The target is a toxin from Betaproteobacteria.

Target sequence: MSTQDRSPALPGEPSFYTQIAYNIAMKAVFVELPAFARHRADYFDDSAFTRLQVELMKNPEGGDLIRDSGGLRKLRFPDARRGKGKRGGLRVIYYWWDSESQFWLFTVYDKDQADDLSPEQRRTLKGLMKAELEARSRR

Starting binder sequence: MKEKEEAKEFIKKALKALDDSEDYNVYIIIEVKDKVVPLRIDPSKKEYIKGFLKDLLDELEKEE

The predicted pose of the binder on its target:
């Protein structure tokens, strides 16, 4: 029978909050813009949405840059609800704001049910993104 | 000590993002020891989550 010795010096032991802070490995903020928020439940349950978030956190620049968008990216994501493979049906349009650890989720669509973004849609999303960046940068 | 400063900086960024995103849904995602902990923040929960983050930041600053 071994004697368990709890540390005799408890002063300086990290608080619950400090222990949480020391164990955090990955962290990010996700902001849902209106189009993504309207369509999220059509394509994601909670576990699928968490998997999307983890994939983005592991590789924030993993989505393909969209031409003439000012930095928007398109991520291919499986539609697990429909059994599609990793090249499957979802396209997630997002922006990665590196200095602020933020992902902005602009929209999502199923490539089998919708066309890719038109030039007009790209310009609109670029305008929204720039306006948000300017408002949040505040000098 | 390095992890603590990184956590404080992230918490400050998260609080600013919540202030800047009043009209949007926000998620704050943390991975702790291979577990992802999503804090979903809809409008009804924003003040609660902001309070939690402020308390967390205050406690981390006191333990300097």
């Amino acid at each position: 029978m071994s004697t368990q010795d709890r540390s005799p010096a408890l002063p300086g032991e990290p608080s619950f909050y400090t222990q949480i802070a020391y164990n955090i490995a990955m962290k990010a903020v996700f902001v849902e813009l209106p189009a993504f928020a309207r369509h999220r439940a059509d394509y994601f349950d909670d576990s699928a949405f968490t998997r999307l978030q983890v994939e983005l956190m592991k590789n924030p620049e993993g989505g393909d840059l969209i031409r003439d968008s000012g930095g928007l990216r398109k991520l291919r994501f499986p539609d697990a609800r429909r059994g599609k493979g990793k090249r499957g049906g979802l396209r997630v349009i997002y922006y990665w704001w590196d200095s602020e650890s933020q992902f902005w989720l602009f929209t999502v669509y199923d490539k089998d049910q919708a066309d890719d973004l038109s030039p007009e849609q790209r310009r609109t999303l670029k305008g929204l993104m720039k306006a948000e960046l300017e408002a949040r940068s505040r000098r | 000590m390095k992890e603590k400063e990184e956590a404080k900086e992230f918490i400050k960024k998260a609080l600013k993002a919540l202030d800047d995103s009043e009209d949007y849904n926000v998620y704050i995602i943390i991975e702790v020891k291979d577990k992802v902990v999503p804090l979903r923040i809809d409008p009804s929960k924003k003040e609660y989550i902001k309070g939690f983050l402020k308390d967390l930041l205050d406690e981390l600053e006191k333990e300097e």

All structures and binding effects described here were computed rather than measured.

## Round 1: S21K + L60R

S21K + L60R was predicted to bind worse than the starting design. In a binder loop, S21 had hydrogen-bonded to target R136; lysine found no steady partner and may have been repelled by that arginine. On the binder's second helix, R60 traded leucine's packing against target T18 and A21 for a hydrogen bond to the A21 backbone. Either replacement could have been responsible, and both were dropped.

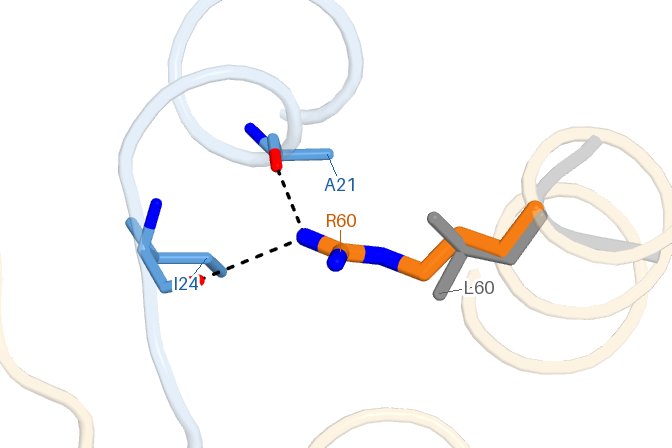
L60R near target A21 and I24, with the old binder laid onto the new pose, the old side chain gray, the new one orange and target residues blue. In every panel, a dashed line is a polar contact in that particular model; the description keeps to bonds found in a majority of the models.

## Round 2: E6W + K16E

E6W + K16E left predicted binding about level with the parent. Both sit on the binder's first helix, where E6 had only grazed target K27 and tryptophan made no lasting contact. E16 gave up lysine's hydrogen bond to the target R136 backbone and formed a salt bridge with target R139, but lay near target E100. Attraction and repulsion may have cancelled. The parent stayed.

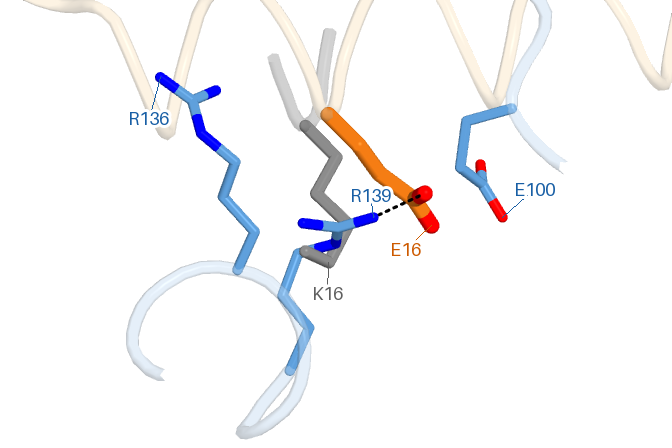
K16E with target E100, R136 and R139.

## Round 3: F10D + E31D

With F10D + E31D, predicted affinity hardly moved, and neither was kept. F10, on the binder's first helix, had covered target K27, A28, V29 and S101, whereas aspartate reached only target M26. On the binder's first strand, D31 kept the backbone hydrogen bond to target A25 but lost the one to M26. New backbone pairing between binder I29 and target K27 may have helped offset the missing ring.

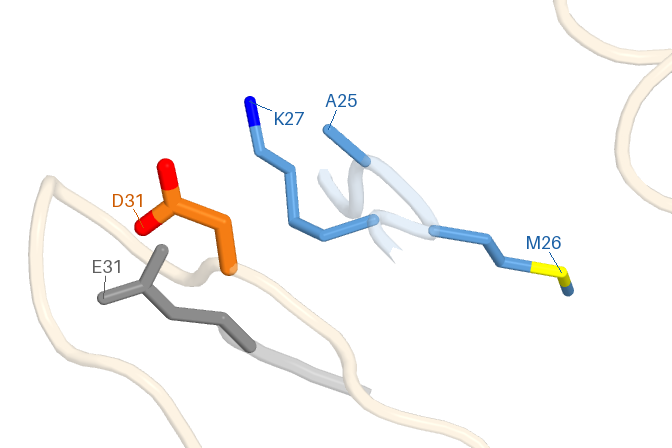
E31D with target A25, M26 and K27.

## Round 4: Y27K + L60F

Y27K + L60F came out far behind in the prediction and was discarded. Binder Y27, on the first strand, had packed against target E32 and F49. Lysine preserved the backbone pairing with target F30 and still reached F49, but no longer packed on E32. Binder F60 touched target A21 but lost T18. A flexible, charged chain was probably a poor substitute for the ring at 27, although the bulkier residue at 60 may also have mattered.

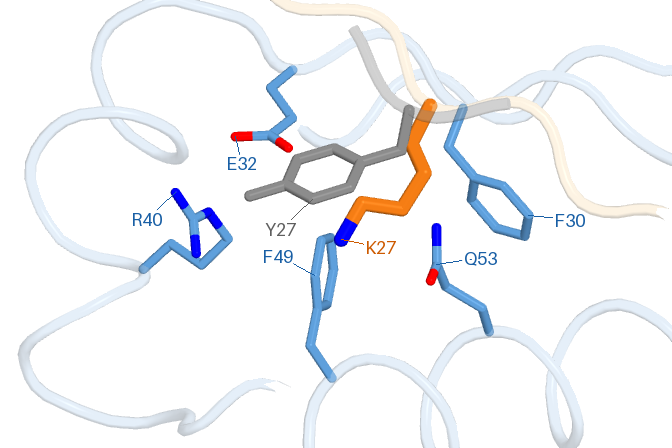
Y27K with target F30, E32, R40, F49 and Q53.

## Round 5: E6M + Y27W

Predicted binding was stronger with E6M + Y27W, which became the parent. Binder M6 had no steady target contact. Binder W27 retained tyrosine's contacts, added packing on target F30 and hydrogen-bonded to target E32, while binder N25 lost its side-chain bond to that glutamate. An indole offers a broad face and an NH donor, well suited to aromatic residues beside a carboxylate. That made W27 the likelier contributor, though it was not tested alone.

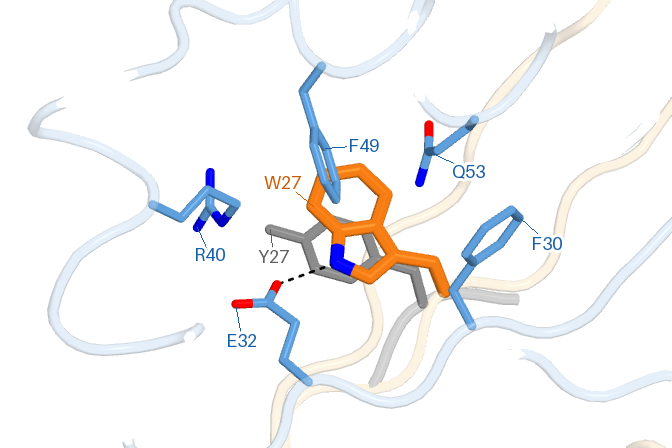
Y27W with target F30, E32, R40, F49 and Q53.

## Round 6: S21Y + E63K

Predicted affinity decreased sharply with S21Y + E63K, so the parent stood. Binder Y21 replaced serine's hydrogen bond to target R136 with packing on target V31, Q102 and R136 and hydrogen bonds to Q102 and W104. Near the end of the binder's second helix, K63 lost glutamate's hydrogen bonds to target S15 and T18. Binder Y24 also stopped packing on target E132, so the new ring may have unsettled the loop despite its extra contacts.

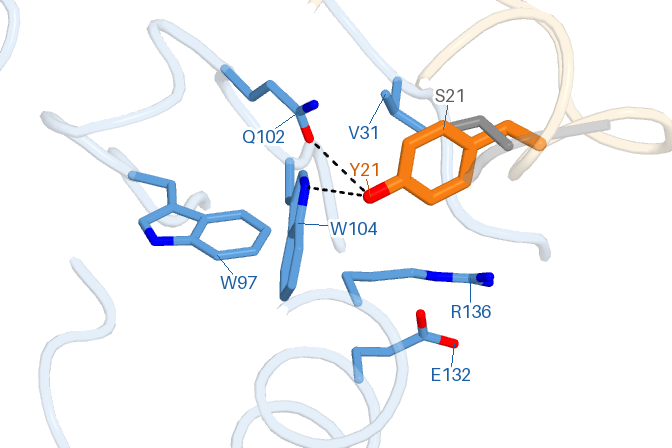
S21Y with target V31, W97, Q102, W104, E132 and R136.

## Round 7: Y24L + N25S

Y24L + N25S was predicted to bind about as well as the parent and was not adopted. In the binder loop, L24 still packed on target V31 and P34 but lost tyrosine's packing and hydrogen bond with target E132. Binder S25, like asparagine, paired with the target E32 backbone. Covering the nonpolar patch apparently sufficed here without the hydroxyl.

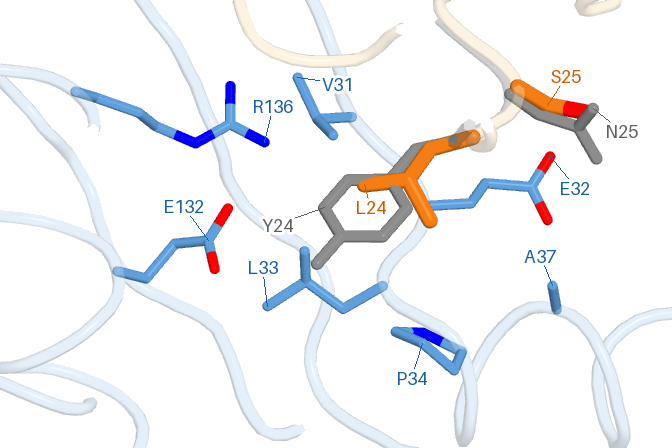
Y24L + N25S with target V31, E32, L33, P34, A37, E132 and R136.

## Round 8: K16R + E63L

The prediction for K16R + E63L was essentially unchanged, and so was the parent. Binder R16 lost lysine's bond to the target R136 backbone and formed a salt bridge with target E100, but approached target R139, mirroring the compromise of round 2. Binder L63 exchanged hydrogen bonds to target S15 and T18 for packing on target Y22, suggesting those bonds were replaceable.

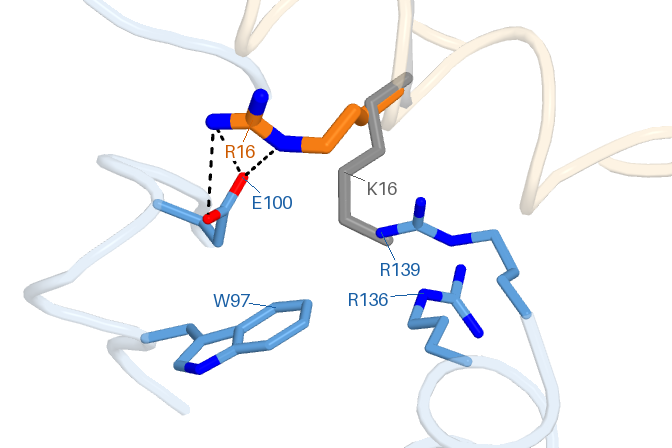
K16R with target W97, E100, R136 and R139.

## Round 9: K13H + Y24F

K13H + Y24F was predicted to bind much worse and was set aside. On the binder's first helix, K13 had hydrogen-bonded to the target S99 backbone and packed on target E100; the shorter histidine only brushed them. Binder F24 kept tyrosine's packing but could not hydrogen-bond to target E132. Since leucine had given up that bond without apparent cost, losing lysine's reach and charge seemed the likelier explanation.

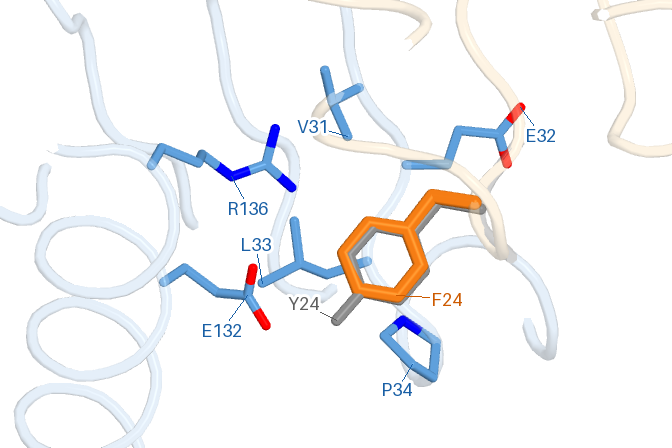
Y24F with target V31, E32, L33, P34, E132 and R136.

## Round 10: F10V + D19A

Predicted binding was far weaker with F10V + D19A, and neither was retained. Binder V10 held target M26 but lost phenylalanine's contacts with K27, A28 and V29. Binder residue 19, previously without a steady partner, gained a backbone hydrogen bond to target R139. Lost packing alone was an incomplete explanation, since aspartate at 10 had been tolerated in an earlier parent. Valine's β-branching may also have disturbed the helix.

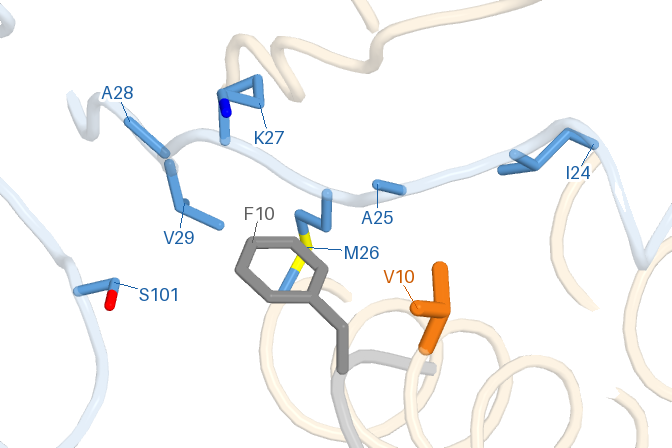
F10V with target I24, A25, M26, K27, A28, V29 and S101.

## Round 11: D20K + E31Y

D20K + E31Y came out behind the parent in the prediction and went no further. At the end of the binder's first helix, K20 lost aspartate's salt bridge to target R138 and lay near target R139. Binder Y31 gained packing on target M57 but gave up the salt bridge to target K27. Both replacements removed an acid facing basic target residues, which plausibly outweighed the added packing.

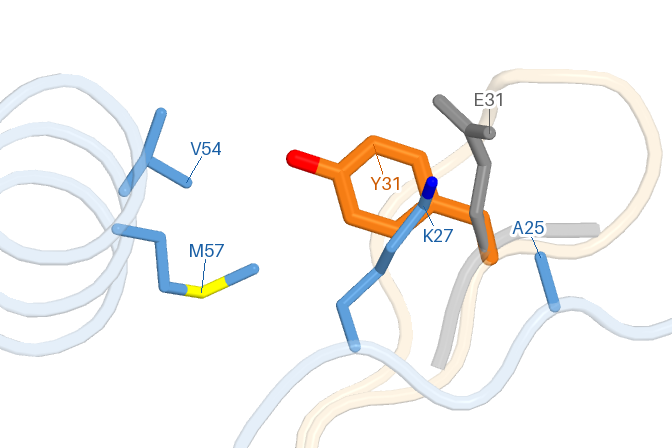
E31Y with target A25, K27, V54 and M57.

## Round 12: M1K + Y24S

Predicted affinity decreased with M1K + Y24S, leaving the parent in place. Binder M1 had scarcely reached target Y22, and lysine had no steady partner. Binder S24 hydrogen-bonded to the target E32 backbone but lost tyrosine's contacts with target V31, P34 and E132. Unlike leucine, serine left the nonpolar patch uncovered, the probable cost.

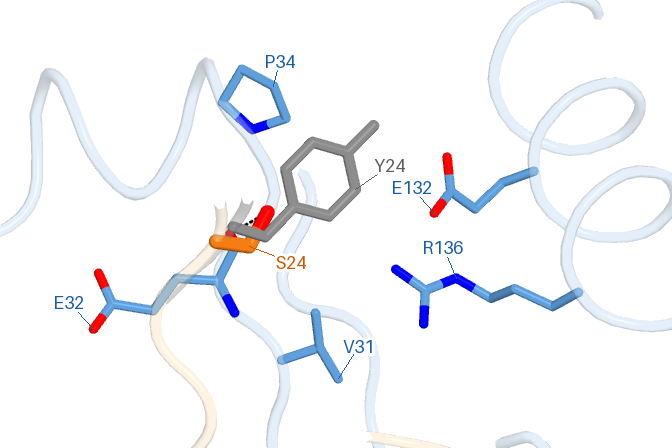
Y24S with target V31, E32, P34, E132 and R136.

## Round 13: E31D + V36I

E31D + V36I made no appreciable difference to predicted binding and was not carried forward. Binder D31 kept its backbone bond to target A25 and its packing on target K27, but lost the salt bridge, which therefore seemed dispensable. On the binder's second strand, I36 packed on target V54 just as valine had.

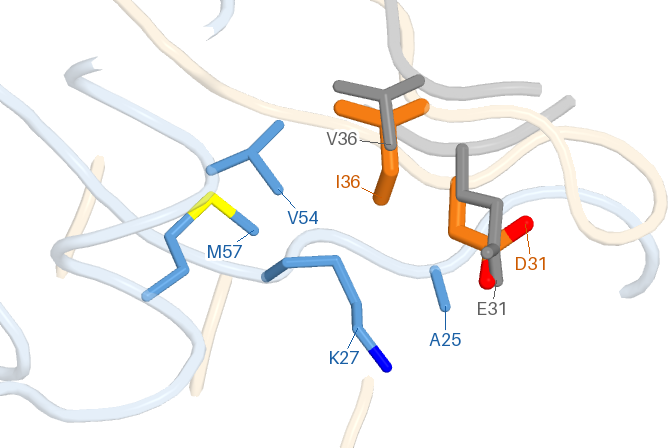
E31D + V36I with target A25, K27, V54 and M57.

## Round 14: F10I + F52L

The F10I + F52L variant fell far behind in the prediction and was dropped. Binder I10 touched target A25 and M26 but lost K27, A28 and V29. As with valine, a β-branched residue may have suited the helix poorly, and binder K13 lost its hold on target S99 and E100. On the second helix, L52 lost phenylalanine's packing against target Y17 and I20, so the cost could have been shared.

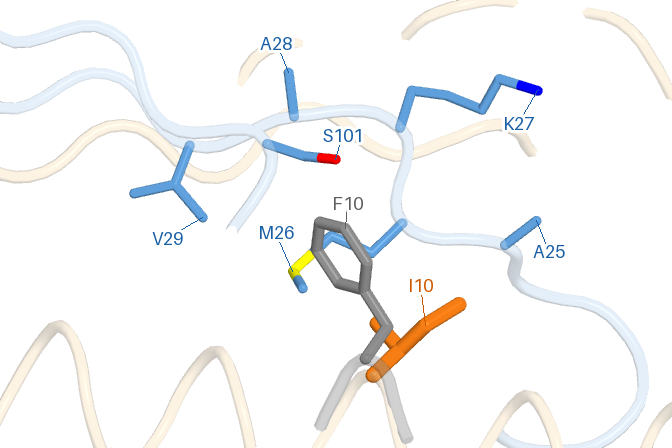
F10I with target A25, M26, K27, A28, V29 and S101.

## Round 15: A7K + I29V

Predicted affinity increased with A7K + I29V, and this design became the parent. On the binder's first helix, A7 had only skimmed target A21; lysine hydrogen-bonded to the backbone of target A21 and Y22. Exposed carbonyls at the end of a target helix are natural partners for an amine. Binder V29 kept isoleucine's strand pairing and packing on target F30 and M57, losing only packing on A28. Binder L56 also settled against target I20 and A21, so the lysine, a closer fit or both may have helped.

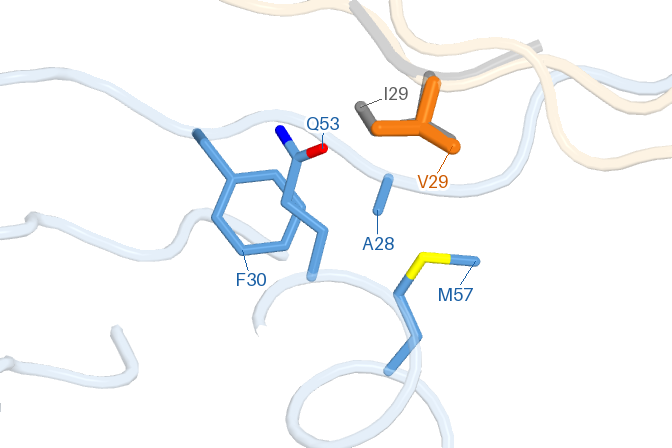
I29V with target A28, F30, Q53 and M57.

## Round 16: K7E + Y24F

K7E + Y24F was predicted to bind worse than the new parent, which was retained. Binder E7 packed on target A25 and M26 and hydrogen-bonded to the M26 backbone, but lost lysine's bonds to target A21 and Y22; a carboxylate cannot donate to carbonyls. Binder F24 again lost the hydrogen bond to target E132. The result fitted a useful role for K7, though phenylalanine at 24 may have carried its own penalty.

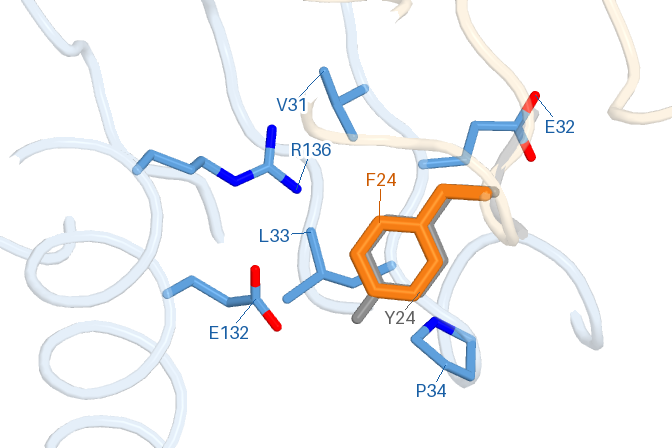
Y24F with target V31, E32, L33, P34, E132 and R136.

## Round 17: K4R + P38Q

Predicted binding was weaker with K4R + P38Q, and both were discarded. Binder K4 had only grazed target Y22, and arginine made no steady contact. On the binder's second strand, P38 had packed on target T50 and Q53. Glutamine hydrogen-bonded to both, but its packing on Q53 went, as did that of binder V36 on target V54. Exposed hydrogen bonds may have been poor compensation for proline's compact fit.

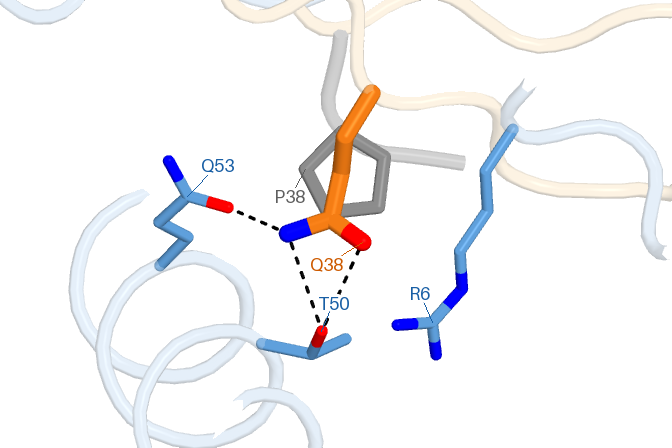
P38Q with target R6, T50 and Q53.

## What the target wants

The best design came from round 15, carried E6M + A7K + Y27W + I29V, and was predicted to bind far better than the start, with a confidently modelled interface.

Final binder sequence: MKEKEMKKEFIKKALKALDDSEDYNVWIVIEVKDKVVPLRIDPSKKEYIKGFLKDLLDELEKEE

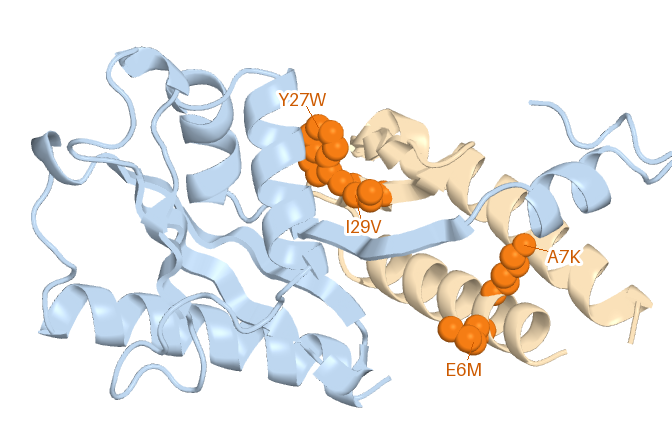
The whole final complex, with the target pale blue, the binder pale orange and side chains that differ from the start as orange spheres.

Because replacements came in pairs, individual preferences remain inferences. The predictions favor a binder strand, with its preceding loop, that pairs with the target backbone from A25 to E32. It is best served by tryptophan at binder 27, against target F30, E32 and F49, and a compact hydrophobe at binder 29, against target F30 and M57. Binder 31 favors an acid near target K27.

On the binder's first helix, the predictions favor lysine at 7 for the target A21 and Y22 carbonyls, lysine at 13 for target S99 and E100, and aspartate at 20 near the target's terminal arginines. Phenylalanine at binder 10 covers target M26 to V29, although aspartate was tolerated. The binder loop favors serine at 21 and tyrosine or leucine at 24, over target V31 and P34. Binder P38 fits against target T50 and Q53, while binder F52, L56 and L60 cover the target helix from F16 to Y22.

The predictions argue against β-branched residues at binder 10, positive charge at 20, 21 or 27, bulk at 21, serine or phenylalanine at 24, and arginine or phenylalanine at 60. Binder positions 6, 16 and 25 appeared more forgiving.